Scientist: The target is a nonstructural protein from Microviridae sp.

Target sequence: MKMKMFSVFDIKAEAFMVPWFMPAQGQAVRAFSDLVEDRNSMVGKHPGDYKLVYIGEFDDSNGEFFPGGLISLGFGTDYVPKAEVMALHKGTA

Starting antibody Fv, numbered sequentially along each chain: VH: EVQLVESGGGLVQPGGSLRLSCAASGFTKKNDLISWVRQAPGKGLEWVASILPGSRRTDYADSVKGRFTISADTSKNTAYLQMNSLRAEDTAVYYCARYKLLKVENQLWGQGTLVTVSS VL: DIQMTQSPSSLSASVGDRVTITCRASQDVYSELAWYQQKPGKAPKLLIYSRSRLASGVPSRFSGSGSGTDFTLTISSLQPEDFATYYCQQGLGLRITFGQGTKVEIK

The predicted pose of the binder on its target:
Amino acid sequence: MKMKMFSVFDIKAEAFMVPWFMPAQGQAVRAFSDLVEDRNSMVGKHPGDYKLVYIGEFDDSNGEFFPGGLISLGFGTDYVPKAEVMALHKGTA
Amino acid sequence: EVQLVESGGGLVQPGGSLRLSCAASGFTKKNDLISWVRQAPGKGLEWVASILPGSRRTDYADSVKGRFTISADTSKNTAYLQMNSLRAEDTAVYYCARYKLLKVENQLWGQGTLVTVSS
Amino acid sequence: DIQMTQSPSSLSASVGDRVTITCRASQDVYSELAWYQQKPGKAPKLLIYSRSRLASGVPSRFSGSGSGTDFTLTISSLQPEDFATYYCQQGLGLRITFGQGTKVEIK
């Protein structure tokens, strides 16, 4: 079964964080949403500085990696409620 | 100021080949995404191919996949588009564009090079 | 593949008019939406990136809005130099998709 690989891209550092694997994109989106809502996490503190990115796949039947197209799944700010997004845009958190 | 200059366009017969170059006047970095975008006469913009040199990742439009190959030589600050098995519908101005991966605000575009595929 | 559909395909307007161009993506593209201006014989010029952020040197009469699948470019007061074709573009990764373009003609 191919598992999807995801990472968070730190826009300021211009670097990817340690990747993780999920069977489906929806699980990665949920995990990232949880990070955005966690005010103690770096993503939660600065959601506009981070993007969720699909980076490839991993086949758990034989250990094979497949590089992907580095597909952005949006900024952290795309994962907050509209009222919170307006506050973050103005530099309030 | 960094500039992008396309070259290698010209007249070619159907089934022929051309190699386009996109030279940067400044340093090209591993996280610079380089794209080829074409525009047929009187038509809209069509993305052709992209490369991220640092990771050797490439992608192609379905209309050119298997016929075109994008590559980069970061030591020469140059990207290339090898176009094989050219067809009349490949006739277009070919632009190259560069921006940082996932940070699109600092884009650079070349002025384009014309490719004409005709008998 | 993500399809980008622009509306209208062309329009005519007078100097000072408010012009609105829409772009619809076939799937959620989040805030990864850009707008370009292209004048005849020139390369495209970036106007708006990340849905609503103004590129350097672009007049404030240009603005972008929307999210997810539906996006809008607005010119608040059309000027003679705004005669051009406008394209929306998504780029979630290495694959890029342009809308078919909107030609804006000044009466």

Colleague: Every structure here is modelled, and every effect on binding is predicted from those models rather than measured.

Scientist: With H: and L: marking the binder's heavy and light chains, and target residues unprefixed, the first round makes R to M at position H:57 and L to I at position H:101. The arginine hydrogen-bonds to the backbone of I55 and G68 and lies against P67 and L70; the leucine touches F16 and L70. Should this variant bind better or worse?

Colleague: Better, by prediction, so it becomes the incumbent. H:M57 rests on P67 and G69, H:I101 keeps only L70, and H-bonding between the backbones of L:L94 and G69 disappears. Methionine may suit this largely nonpolar stretch, but neither mutation can take the credit alone.

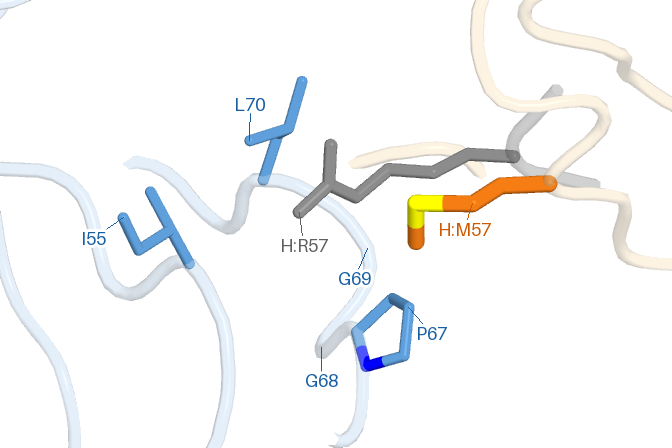
R to M at position H:57 beside target I55 and P67 to L70, with the old side chain gray, the new orange and the target blue. Dashes in these pictures mark polar contacts in a single prediction; the text follows the consensus of the predictions, so the two can differ.

Scientist: What happens with L to E at position H:52 plus Y to F at position L:30? The leucine grazes L70, and the tyrosine lies against L73 and G74.

Colleague: Predicted binding deteriorates sharply. Both replacements keep those contacts, though L:L94 leaves G69. A charge beside nonpolar L70 could be costly, as could the missing hydroxyl.

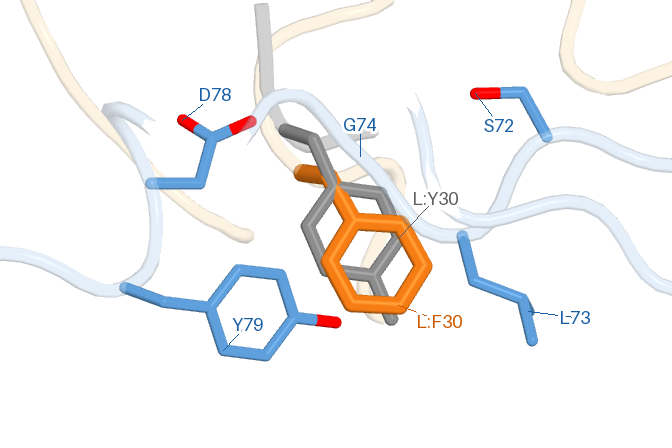
Y to F at position L:30, near target L73, G74 and D78.

Scientist: Rate M to Y at position H:57 as positive, negative or null. This CDR-H2 methionine touches P67 and G69.

Colleague: Negative for predicted affinity. Tyrosine reaches the same two residues, so the contacts don't explain the drop. Perhaps a flexible chain fits there more comfortably than a rigid ring.

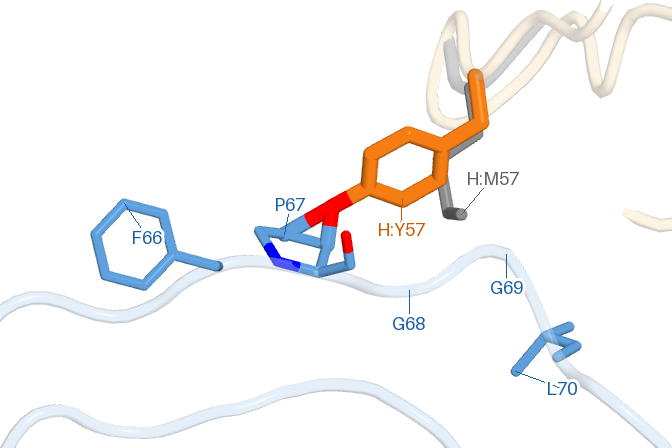
M to Y at position H:57, alongside target F66 to L70.

Scientist: Does L to E at position H:52 help on its own, replacing that glancing contact with L70?

Colleague: No, it is predicted to bind far worse, and no reliable bound arrangement emerges. This mutation could therefore account for the earlier pair's drop. Glutamate probably gives up water near L70 without gaining a charged partner.

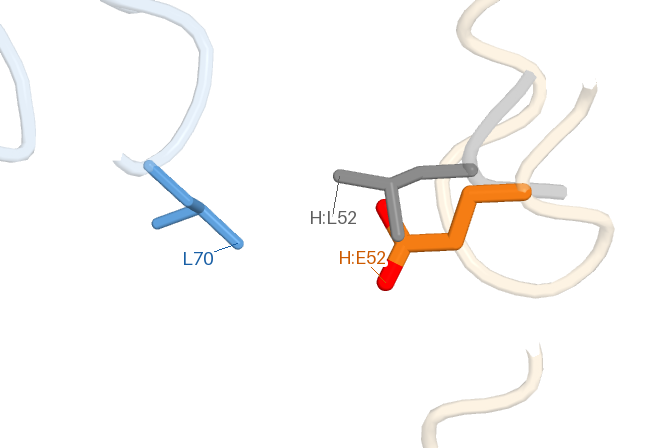
L to E at position H:52, with target L70.

Scientist: Label K to N at position H:100 as gain, loss or neutral. This CDR-H3 lysine lies against E14 and forms a salt bridge with it.

Colleague: A predicted gain, and the new incumbent. The asparagine has no consistent target contact, but H:L52 now meets G69, H:S55 meets P67, and H:L102 reaches L70. H:K103 still pairs with E14, so the second lysine may be dispensable, and removing it may let the loops settle closer.

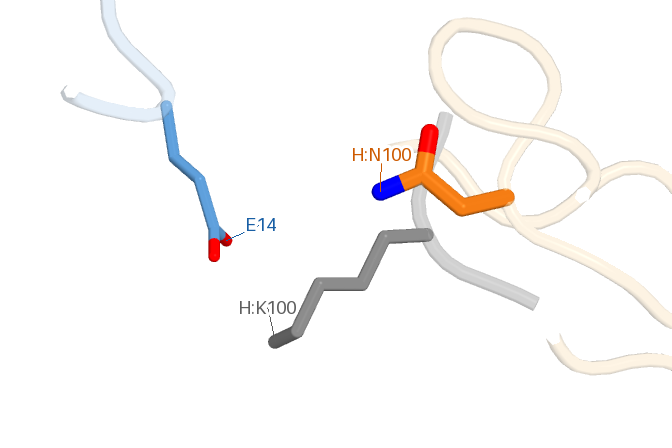
K to N at position H:100, with target E14.

Scientist: I'm considering L to Y at position L:92, in CDR-L3, where the leucine shares a backbone-to-backbone hydrogen bond with S72. Better or worse than the incumbent?

Colleague: Worse; predicted binding drops steeply. The variant cannot be placed on the target with confidence. A bulky ring may prevent the two backbones from approaching each other.

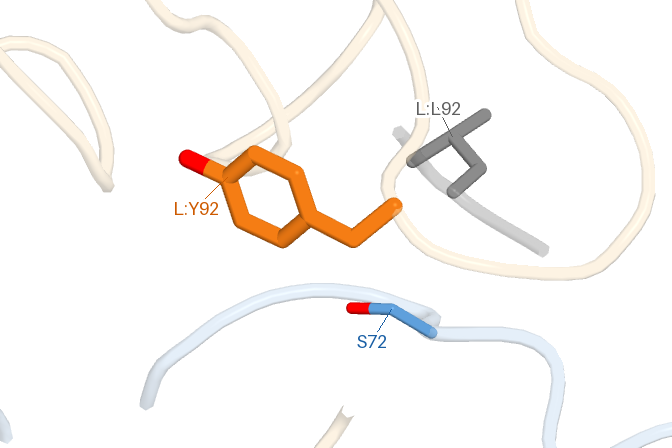
L to Y at position L:92, overlaid on the earlier design's pose beside target S72.

Scientist: What happens with I back to L at position H:101, together with Y to F at position L:30? The isoleucine touches L70, and the tyrosine now touches L73, G74 and D78.

Colleague: Binding is expected to deteriorate greatly. H:L101 only brushes K51, G69 and L70, while L:F30 keeps L73 and G74 but loses D78. H:L102 also leaves V53, and L:S31 loses its backbone hydrogen bond to D78. Looser packing at either site could be responsible.

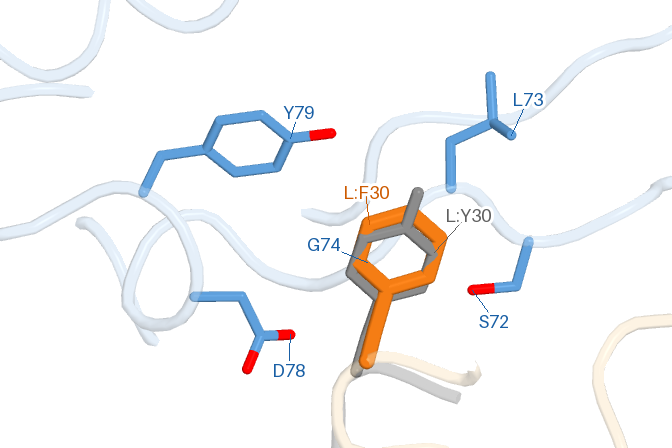
Y to F at position L:30, with target S72 to G74, D78 and Y79.

Scientist: Rate S to F at position H:55 with E to Q at position L:32. The serine touches P67. The glutamate, in CDR-L1, forms a salt bridge with K51, hydrogen-bonds to S72, and sits against S72 and F75.

Colleague: Strongly negative, the prediction says. H:F55 meets L70 instead of P67, and L:Q32 retains only the packing against S72. A new salt bridge from L:R51 to D78 doesn't compensate. Neutralizing the partner of K51 is a plausible cause, though the phenylalanine may contribute.

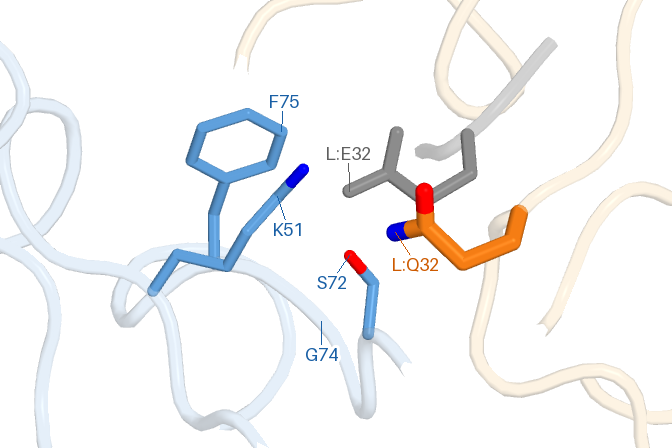
E to Q at position L:32, among target K51, S72, G74 and F75.

Scientist: Does E to N at position L:32 with L to Y at position L:94 improve binding? That replaces the glutamate engaging K51, S72 and F75, and a leucine resting on G69.

Colleague: No, modelled binding is much weaker. L:N32 touches S72 and hydrogen-bonds to its backbone, but loses K51 and F75. L:Y94 stays on G69, while heavy-chain contacts with P67, G69 and L70 thin out. The missing salt bridge is again a suspect, again alongside another mutation.

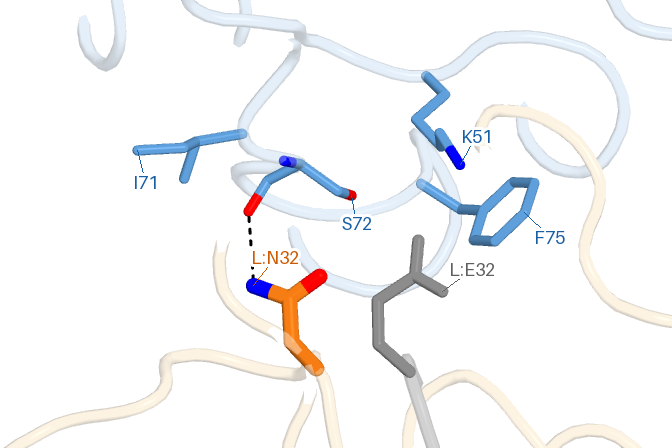
E to N at position L:32, with target K51, I71, S72 and F75.

Scientist: Gain, loss or neutral for E to R at position L:32 alone, changing that same partner of K51, S72 and F75?

Colleague: A large predicted loss, with no trustworthy placement on the target. Arginine would bring positive charge up to K51, probably turning attraction into repulsion. All three replacements fit a need for negative charge here.

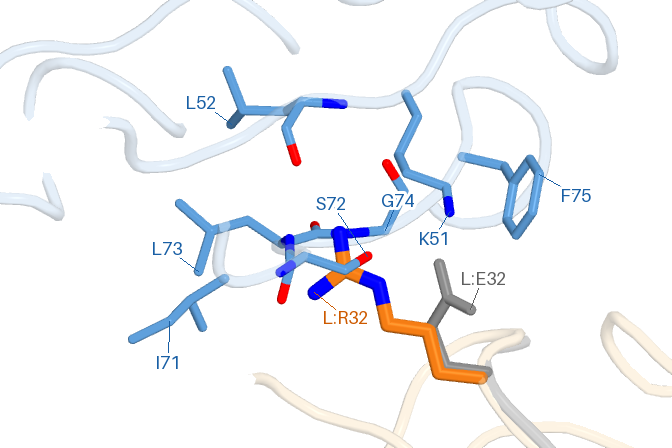
E to R at position L:32, overlaid on the earlier design's pose near target K51, S72 and F75.

Scientist: Suppose I order S to T at position L:31. The serine touches F75 and hydrogen-bonds to D78 through both backbone and side chain. Better or worse?

Colleague: Worse; computed binding drops. Threonine touches D78 without those bonds and leaves F75. L:Y30 gains a hydrogen bond to Q25 and L:R51 pairs with D78, but L:L92 loses its backbone bond to S72. Even an added methyl seems enough to shift the light chain.

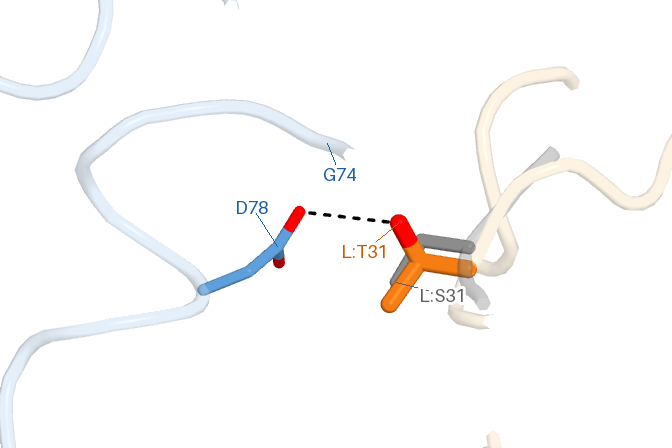
S to T at position L:31 near target G74 and D78, with the old binder overlaid on the new pose.

Scientist: What about S to F at position L:31, putting a ring where the serine meets F75 and D78?

Colleague: Predicted binding falls a long way. Phenylalanine touches L73, G74, D78 and Y79, but makes neither hydrogen bond. L:Y30 leaves G74 and H:S55 leaves P67, suggesting that the ring gains its contacts by displacing the binder.

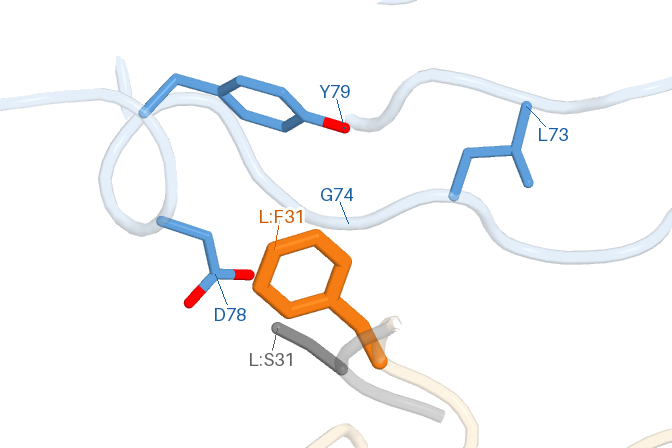
S to F at position L:31 near target L73, G74, D78 and Y79, with the old binder overlaid on the new pose.

Scientist: How would you rate S to V at position L:50? This CDR-L2 serine sits against F75.

Colleague: Negative, as modelled. Valine still touches F75, and H:I101 even gains a backbone hydrogen bond to K51, so the contacts offer no clear reason. A branched side chain may fit less well.

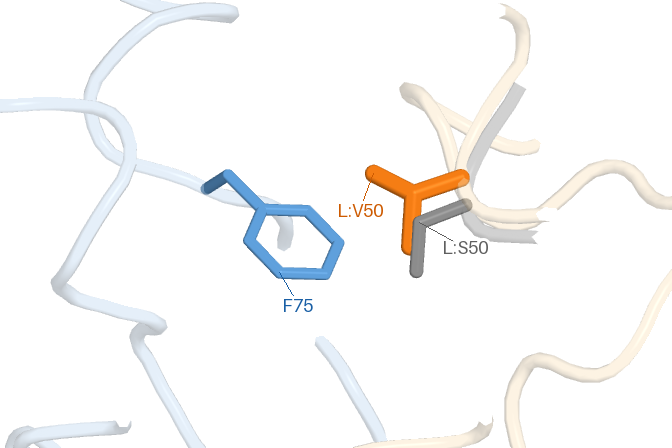
S to V at position L:50, beside target F75.

Scientist: Does R to K at position L:53 strengthen binding? The arginine hydrogen-bonds to the backbone of G48.

Colleague: No, predicted binding stays about the same, and the incumbent stays. Lysine merely skims G48, which suggests that the hydrogen bond contributes little.

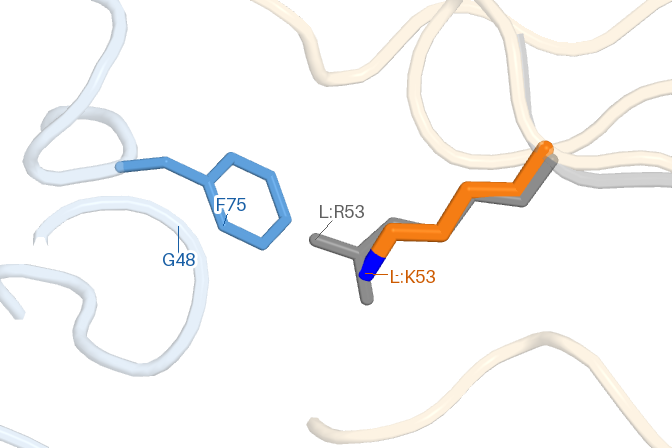
R to K at position L:53, with target G48 and F75.

Scientist: Give me a label for S to H at position L:31, again replacing the serine that touches F75 and bonds to D78.

Colleague: A large loss in predicted binding. Histidine lies against D78 and Y79 without the serine's hydrogen bonds. Polar contacts appear elsewhere with Q25, T77 and D78, but packing against P67, E14 and G74 is lost. All three substitutes are larger than serine, so limited room is the likely common problem.

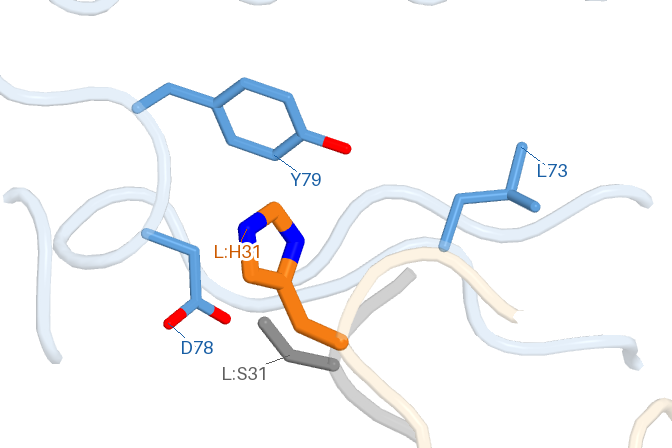
S to H at position L:31 near target L73, D78 and Y79, with the old binder overlaid on the new pose.

Scientist: Would L to F at position H:102 bind better or worse? This CDR-H3 leucine nestles among F9, F16, V53 and L70, with a backbone hydrogen bond to K51.

Colleague: Worse; binding is expected to drop. Phenylalanine keeps only F9 and F16, and nearby heavy-chain contacts with P67, G69 and L70 are lost. The ring is probably too bulky to sit in this hydrophobic patch as leucine does.

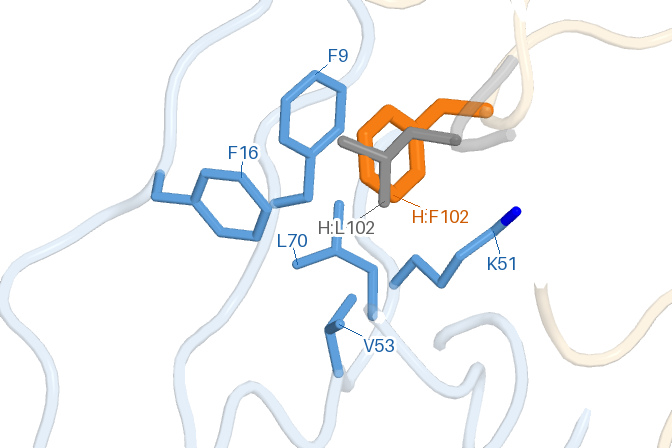
L to F at position H:102, among target F9, F16, K51, V53 and L70.

Scientist: What happens with Y to I at position L:30, where the tyrosine spans L73, G74 and D78?

Colleague: Modelled binding deteriorates. Isoleucine reaches only L73. L:S31 loses F75 and its backbone bond to D78, and L:L92 loses its bond to S72. The tyrosine may help hold these neighbours in place.

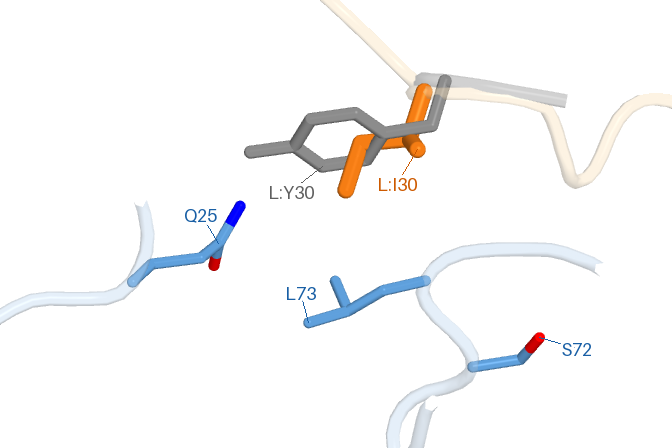
Y to I at position L:30 near target Q25, S72 and L73, with the old binder overlaid on the new pose.

Scientist: Rate Y to W at position L:30 with L to H at position L:92. The tyrosine covers L73, G74 and D78, and the leucine's backbone bonds to that of S72.

Colleague: Negative for expected affinity. L:W30 covers S72, L73 and G74 but misses D78, and L:S31 loses its backbone bond there. L:H92 preserves the bond to S72. A looser hold on D78 may matter, though the two mutations can't be separated.

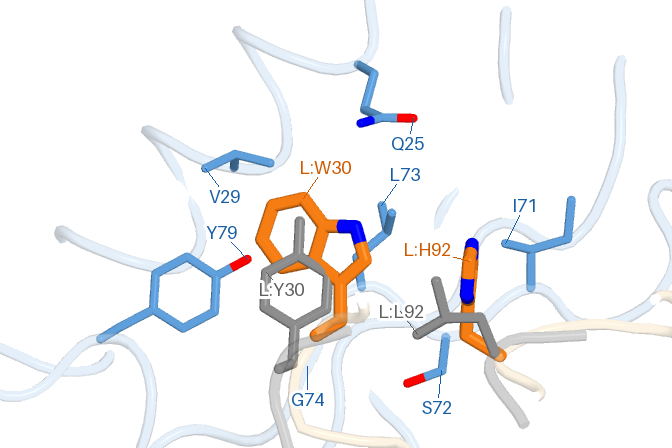
Y to W at position L:30 and L to H at position L:92, with target Q25, I71 to G74 and Y79.

Scientist: Which design is best overall?

Colleague: The incumbent from round five, carrying R to M at position H:57, K to N at position H:100 and L to I at position H:101. It is predicted to bind far better than the start, with moderate confidence in its modelled interface.

Its sequence: VH: EVQLVESGGGLVQPGGSLRLSCAASGFTKKNDLISWVRQAPGKGLEWVASILPGSRMTDYADSVKGRFTISADTSKNTAYLQMNSLRAEDTAVYYCARYNILKVENQLWGQGTLVTVSS VL: DIQMTQSPSSLSASVGDRVTITCRASQDVYSELAWYQQKPGKAPKLLIYSRSRLASGVPSRFSGSGSGTDFTLTISSLQPEDFATYYCQQGLGLRITFGQGTKVEIK

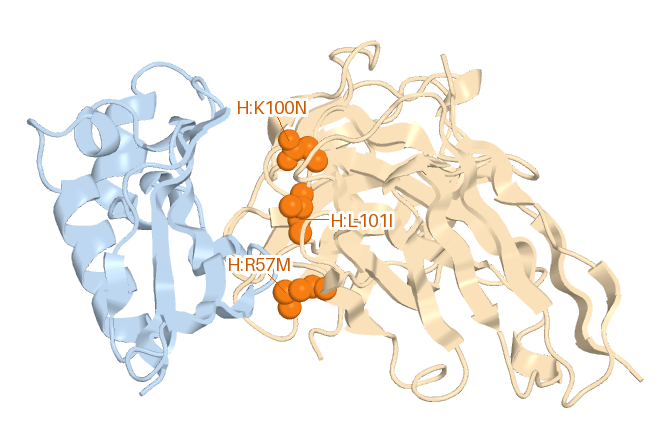
The whole final complex, with the target pale blue, the binder pale orange and the side chains that differ from the start as orange spheres.

Scientist: So what does this target want from a binder?

Colleague: On the heavy chain, the predictions favor medium-sized nonpolar side chains: H:L102 among F9, F16, V53 and L70, with H:L52, H:M57 and H:I101 along P67 to L70. The isoleucine's own contribution is never isolated. H:K103 supplies a positive charge for E14, while H:100 does better as asparagine than lysine.

On the light chain, they favor glutamate at L:32 facing K51, small serines at L:31 and L:50 around D78 and F75, and tyrosine at L:30 across L73, G74 and D78. Leucine at L:92 allows backbone pairing with S72, and L:53 accepts arginine or lysine.

They argue against negative charge at H:52, positive charge at L:32, enlarging either serine, and aromatic rings at H:57, H:102 or L:92.